A minibinder at the surface of a PRC-barrel protein

The starting design is a helical minibinder of 91 residues that lies against strands and loops of its target, a PRC-barrel domain-containing protein from Pseudomonadota. The target sequence may represent just one domain of that protein. All structures and binding effects described here are computed, and none was measured by experiment.

Target sequence: MIDINSNIYDTGPGNNDHKGPGPELMGARTLTGDNVVNHADEYLGEVKEIMLDMQAGRIAYVVVAHGGLLGIGEKLFAIPWTALTLDTVNKRFILNIEKSHFDNAPGFDPEQWPDMADEIWVDSVHAHYGTKT

Starting binder sequence: GLYLTKKDMLKIVEALVKFAKKNASPEIYEELKKALYEYLEKIKEDQSEEFLKSIWNVMLIVNPSARIADKMKYLMKEGTVEEIIEFILEQ

The predicted pose of the binder on its target:
Amino acid sequence: MIDINSNIYDTGPGNNDHKGPGPELMGARTLTGDNVVNHADEYLGEVKEIMLDMQAGRIAYVVVAHGGLLGIGEKLFAIPWTALTLDTVNKRFILNIEKSHFDNAPGFDPEQWPDMADEIWVDSVHAHYGTKT
Amino acid sequence: GLYLTKKDMLKIVEALVKFAKKNASPEIYEELKKALYEYLEKIKEDQSEEFLKSIWNVMLIVNPSARIADKMKYLMKEGTVEEIIEFILEQ
């Protein structure tokens, strides 16, 4: 039996030649505001922004808001796209880490975004999530 | 989106205070109760969406359940005031 998983996500240009999104495409505004959860059914945060690598034409990071009480104390977390799974049925992202591991993630204040081109910052984020740059 | 009068907001805050009493430690409950009534005094009726998002965040601080997060997101889009209050009180 052939490996169905290797063929499920056909990334060939045929789908990109058609009008509008295909089954493997999503509107960027549709993803903003989605919940981020883990496999233990814990809420981790809400998508605030999607950072695009404009040179490569791909999603680099999903920025997630976590914490805050009545608008005070919210932190932002940049999560590499490859650390996430998109659940299109429940319209949410899945990040397979424990909540305590996420609580130790390199976060930042909404008014003080990091230099996302800084290789030290990039390496630290990918190291935290176990992803490759 | 859903328009909330100050009466609606008060009912939702009262439900959330009961939720916090059931689900949070006594120290956290007292802090949340005080913060919620102070917030209710400041929030205006033309900030209904902001109010609901704030209520959602309070619930998730007390109980970070994916089920609660998903349901509240649905109710903010498709729900009524009564459905929101009933959901809060059921938790």

The binder's second and third helices gather around Leu69 and Leu70, which sit in a target loop. The third helix also touches target Tyr43 and forms a salt bridge with target Glu46. The following loop and the fourth helix make backbone hydrogen bonds with target Asp41 and Tyr43, and that helix continues past target Asn35, Arg92 and Gly33. Each mutant is made from, and compared with, the current lead, which at first is the starting design. All mutations are in the binder.

Tyr39Met replaces a ring in the second helix that rests against target Leu70. The mutant scores far below the starting design. It cannot be placed on the target with confidence, so its contacts are unknown. A flexible, unbranched methionine may give the leucine a less well-defined surface to rest on.

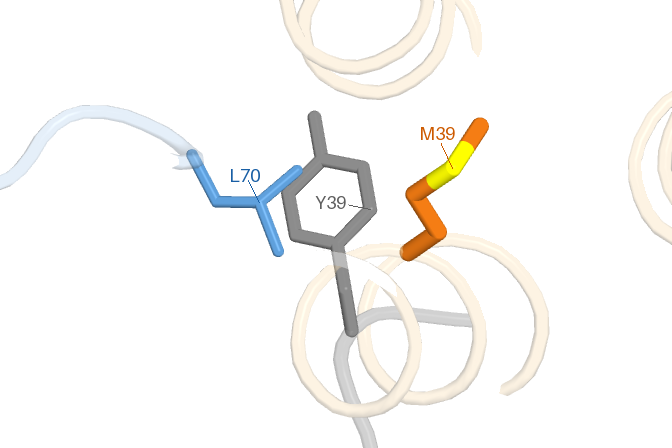
Tyr39Met laid onto the earlier design's pose, with the old side chain in gray, the new one in orange and target Leu70 in blue. These views use one predicted model apiece and draw its polar contacts as dashes; a bond that most other predictions lack is treated as absent in the text.

Ser54Glu puts an acid in the third helix, where the serine also lies against target Leu70. Predicted affinity is lower. The glutamate keeps that contact and adds hydrogen bonds to the backbone of target Leu70 and Gly71. These may not repay the cost of stripping water from a charge beside a hydrophobic loop.

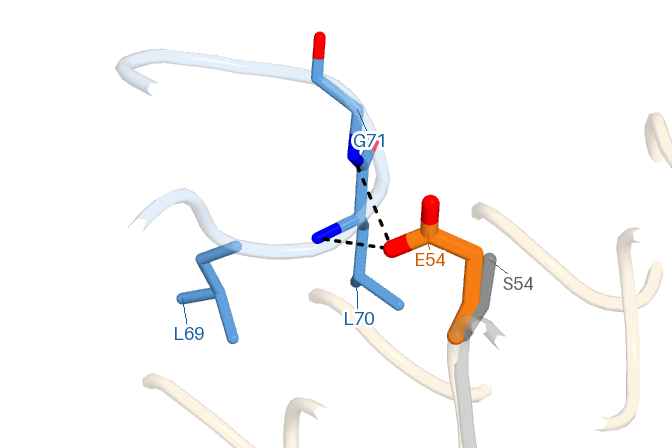
Ser54Glu beside target Leu69, Leu70 and Gly71.

Ala66His enlarges a fourth-helix residue that nestles against target Val37 and Asp41 and shares a backbone hydrogen bond with the latter. The modelled interface deteriorates sharply, and no reliable binding arrangement emerges. The ring probably needs more room than the closely approaching backbones allow.

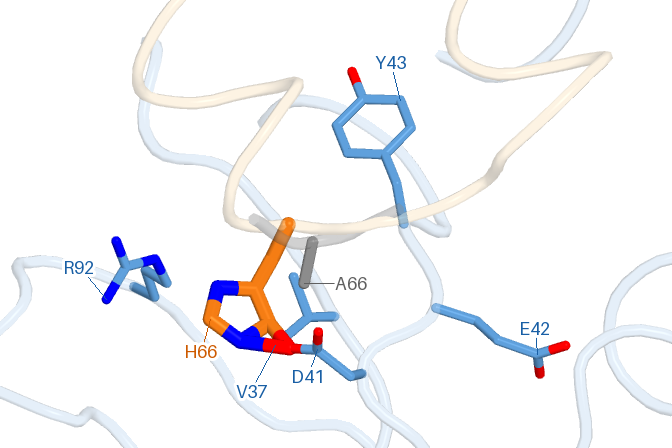
Ala66His among target Val37, Asp41, Glu42, Tyr43 and Arg92.

Farther along that helix, Lys73Ile replaces a lysine that donates a hydrogen bond to the backbone of target Gly33. The mutation is predicted to impair binding. Isoleucine only grazes target Asn35, while elsewhere binder Asn57 gains a hydrogen bond to the backbone of target Gly68. The loss of lysine's reach and charged tip seems to outweigh that gain.

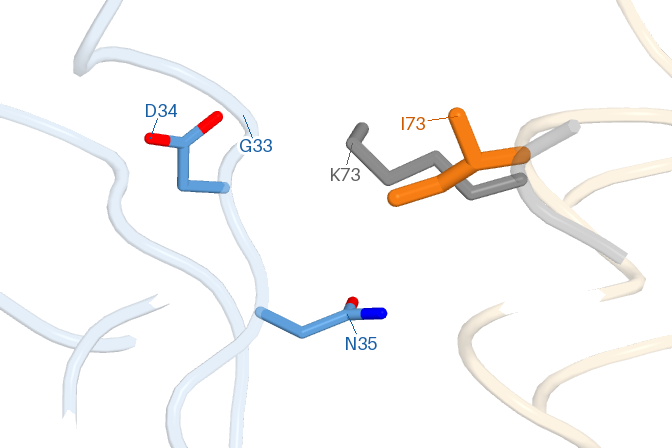
Lys73Ile with target Gly33, Asp34 and Asn35.

Pro64Lys alters the loop between the third and fourth helices, where proline touches target Lys99 and pairs its backbone with that of target Tyr43. By the score, the mutant is greatly inferior, and its position on the target is uncertain. Removing proline may loosen the loop, and the new positive charge may be repelled by Lys99.

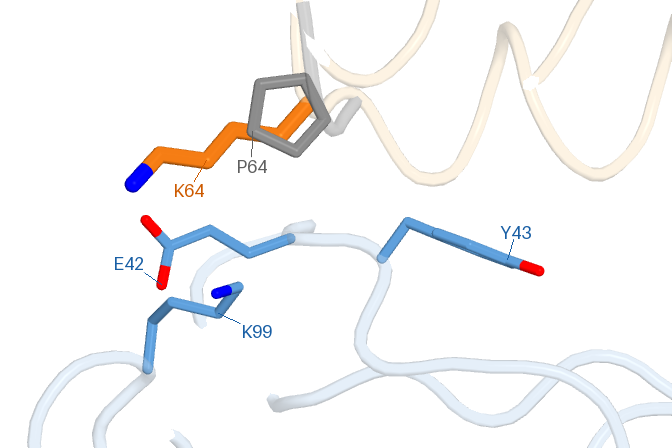
Pro64Lys near target Glu42, Tyr43 and Lys99.

Ala69Arg introduces a long, charged side chain into the fourth helix. The alanine sits against target Tyr43, with its backbone hydrogen-bonded to target Asn35. Predicted affinity is much lower. There is no trustworthy model of the new contacts, but the site is plausibly too cramped for arginine.

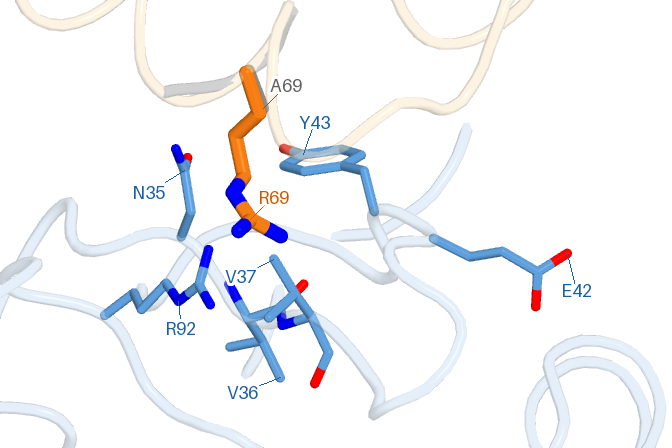
Ala69Arg laid onto the earlier design's pose, among target Asn35, Val37, Tyr43 and Arg92.

Ala35Trp places a large ring in the second helix, where alanine only brushes target Leu70. The mutant scores below the current lead. Tryptophan does meet target Leu69 and Leu70, but its neighbours change partners: binder Leu32 shifts from Leu69 to Leu70, binder Val58 does the reverse, and binder Tyr39 loses Leu70. The added bulk appears to displace existing packing more than it supplements it.

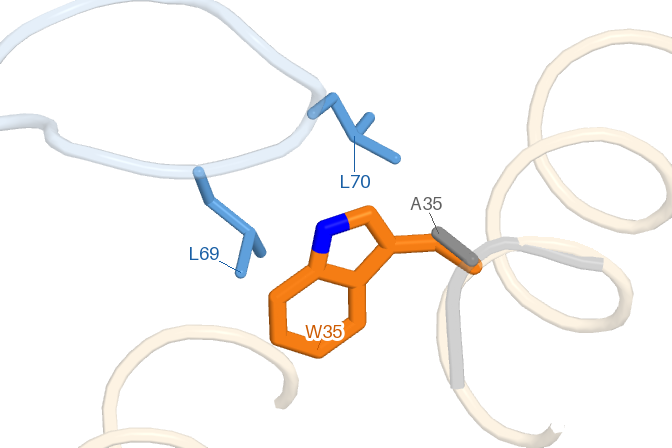
Ala35Trp with target Leu69 and Leu70.

Trp56Arg exchanges a third-helix residue that makes only glancing contact with target Asn35. Predicted affinity is higher, and this mutant becomes the current lead. Arg56 forms a salt bridge with target Glu46, already the partner of binder Lys53, while binder Lys73 loses its hydrogen bond to target Gly33. The gain probably comes from trading a little-used ring for a charge that complements the nearby acid. The mutants that follow carry Arg56.

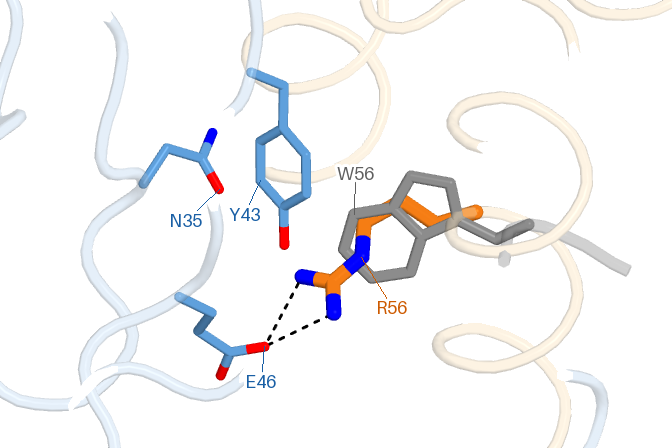
Trp56Arg beside target Asn35, Tyr43 and Glu46.

Ala69Gly removes the methyl group from the alanine that contacts target Tyr43 and Asn35. The mutation is predicted to impair binding severely, leaving no dependable placement of the binder. Glycine may both forfeit packing against the tyrosine and weaken the helix. Together with the arginine result, this suggests a site closely matched to alanine.

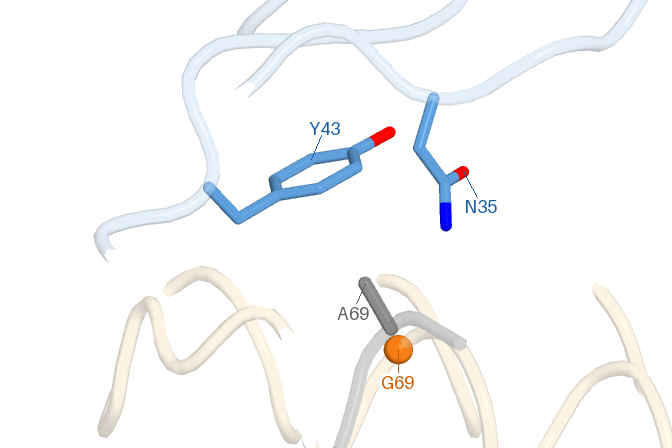
Ala69Gly with target Asn35 and Tyr43.

Ser65Met lengthens a loop residue that lightly touches target Asp41 and Tyr43. The mutant is inferior by the score. Methionine touches the same residues just as lightly, so the contacts do not explain the difference.

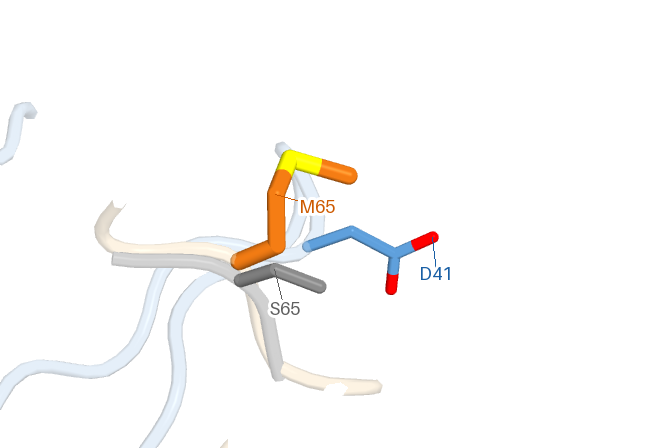
Ser65Met next to target Asp41.

Lys77Gln removes a charge from a fourth-helix position with no persistent target contact. Predicted affinity is essentially unchanged. Glutamine finds no lasting partner either, as befits a position outside the interface, and the current lead keeps Lys77.

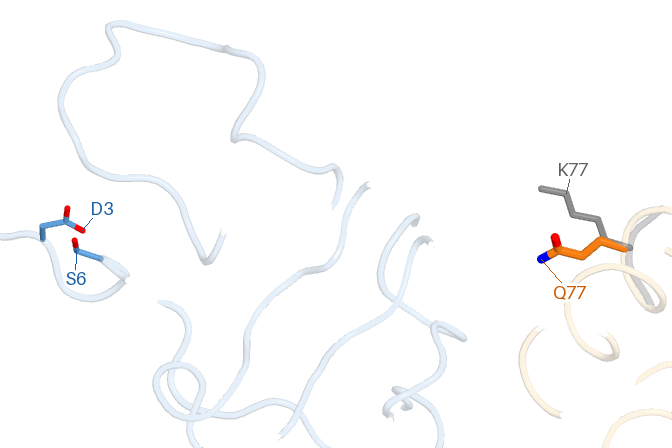
Lys77Gln shown with target Asp3 and Ser6.

Leu36Val shortens a second-helix side chain that, in the current lead, leans on target Leu70. The mutant scores below the lead. Valine still reaches Leu70, so no lost partner accounts for the result. A looser fit or valine's weaker preference for helices could contribute.

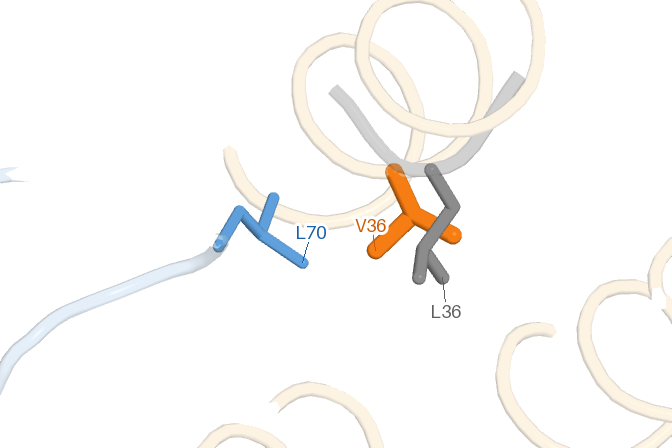
Leu36Val beside target Leu70.

Asp70Asn neutralizes a fourth-helix residue that forms a hydrogen bond with target Asn35 and a salt bridge with target Arg92. Predicted affinity is far lower. Asparagine retains the hydrogen bond but loses the salt bridge. Because the two side chains are so alike in shape, the negative charge is very likely what matters.

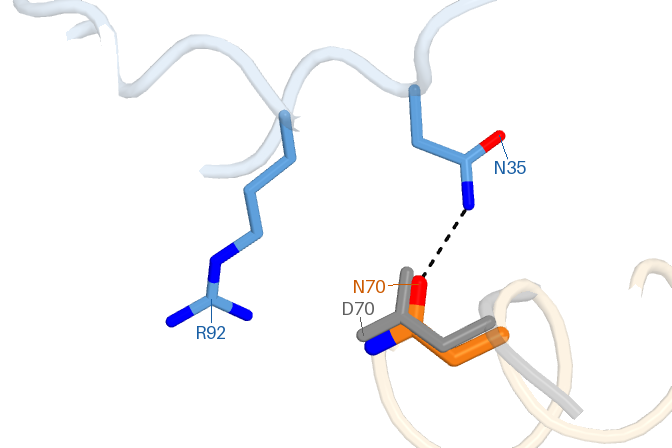
Asp70Asn with target Asn35 and Arg92.

Lys73Leu replaces a lysine that, in the current lead, forms a salt bridge with target Asp34. The modelled interface deteriorates. Leucine merely skims target Gly33 and Asn35, and the salt bridge is gone. Like isoleucine, it seems to offer little to this polar stretch of strand.

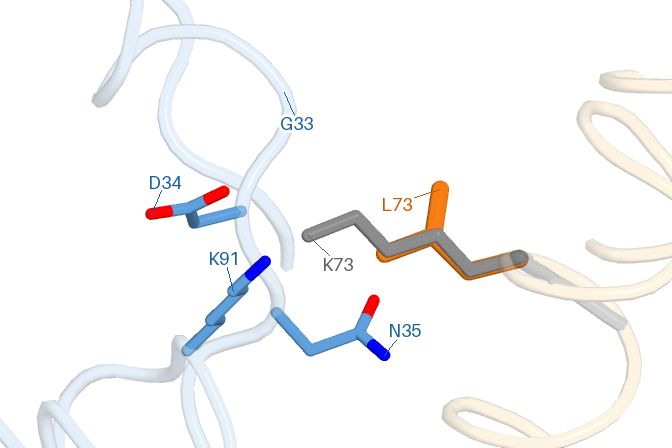
Lys73Leu near target Gly33, Asp34, Asn35 and Lys91.

Tyr39Val substitutes a small, branched side chain for the second-helix ring that lies on target Leu70. The mutant scores above the current lead and takes its place. Valine keeps the contact with Leu70, and the surrounding packing changes. Binder Ile43 now meets Leu70, and binder Ser54 touches target Leu69 and hydrogen-bonds to the Leu70 backbone, while binder Leu36 and Val58 lose contact with Leu70. A compact side chain may let the target loop settle differently, in a way that the longer, more flexible methionine does not. That comparison is imperfect, since methionine was tried without Arg56.

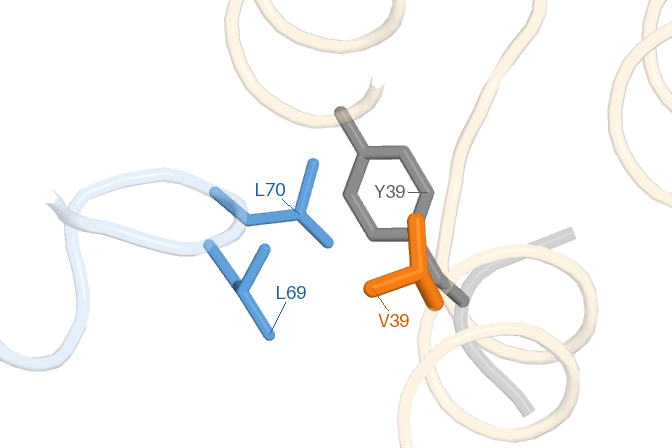
Tyr39Val with target Leu69 and Leu70.

Lys73Tyr, made with Val39 and Arg56 in place, puts an aromatic ring where lysine pairs with target Asp34. The mutant scores far below the current lead, and how it would sit on the target is unresolved. Loss of the positive charge is a likely cause common to all the replacements tried here, and the rigid ring may add crowding.

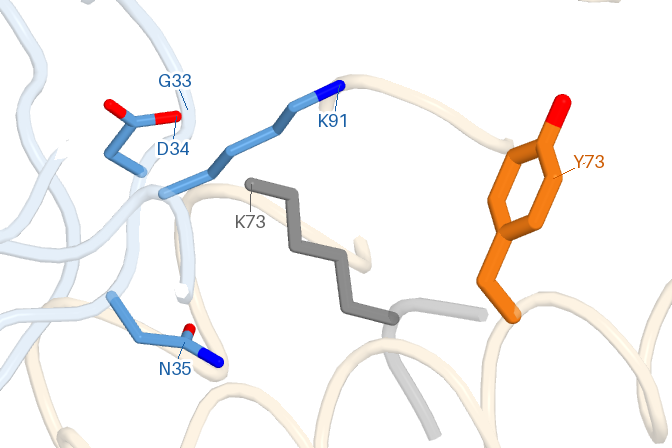
Lys73Tyr laid onto the earlier design's pose, near target Gly33, Asp34, Asn35 and Lys91.

The best design overall is Tyr39Val/Trp56Arg. It scores far above the starting design, and its interface is predicted with confidence.

Final binder sequence: GLYLTKKDMLKIVEALVKFAKKNASPEIYEELKKALYEVLEKIKEDQSEEFLKSIRNVMLIVNPSARIADKMKYLMKEGTVEEIIEFILEQ

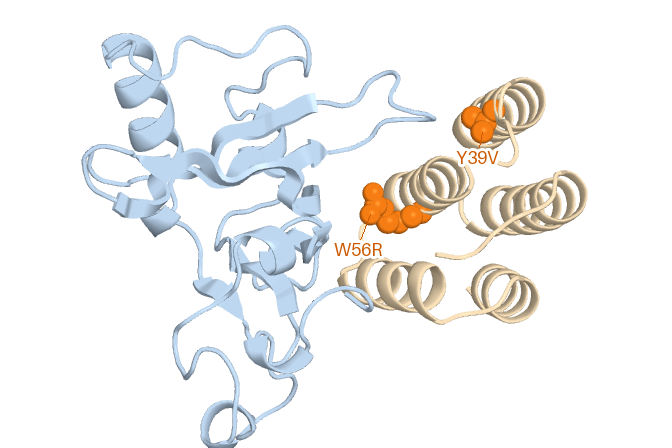
The whole final complex, with the target in pale blue, the binder in pale orange and the Tyr39Val/Trp56Arg side chains as orange spheres.

The predictions favor a binder that cradles the target's Leu69 and Leu70 loop with uncharged side chains of modest size. Binder Val39 and Ile43 supply hydrophobic packing, while the small polar Ser54 and Asn57 hydrogen-bond to the loop's backbone, the first at Leu70 and the second at Gly67 and Gly68. Methionine at binder position 39, valine at 36, tryptophan at 35 and glutamate at 54 are disfavored, the last two despite making new contacts.

Around target Asn35, Val37, Asp41 and Tyr43, the predictions favor a close backbone approach through binder Pro64, Ala66 and Ala69, with binder Leu60 resting on the tyrosine. The proline and both alanines are best kept: larger residues are heavily penalized at each, as is glycine at 69. Serine is also preferred to methionine at 65.

Finally, the predictions favor matched charges, with binder Lys53 and Arg56 facing target Glu46, binder Asp70 facing target Arg92, and binder Lys73 facing target Asp34. The changes to avoid here are neutralizing Asp70, even with a side chain of the same shape, and replacing Lys73 with a hydrophobic or aromatic residue.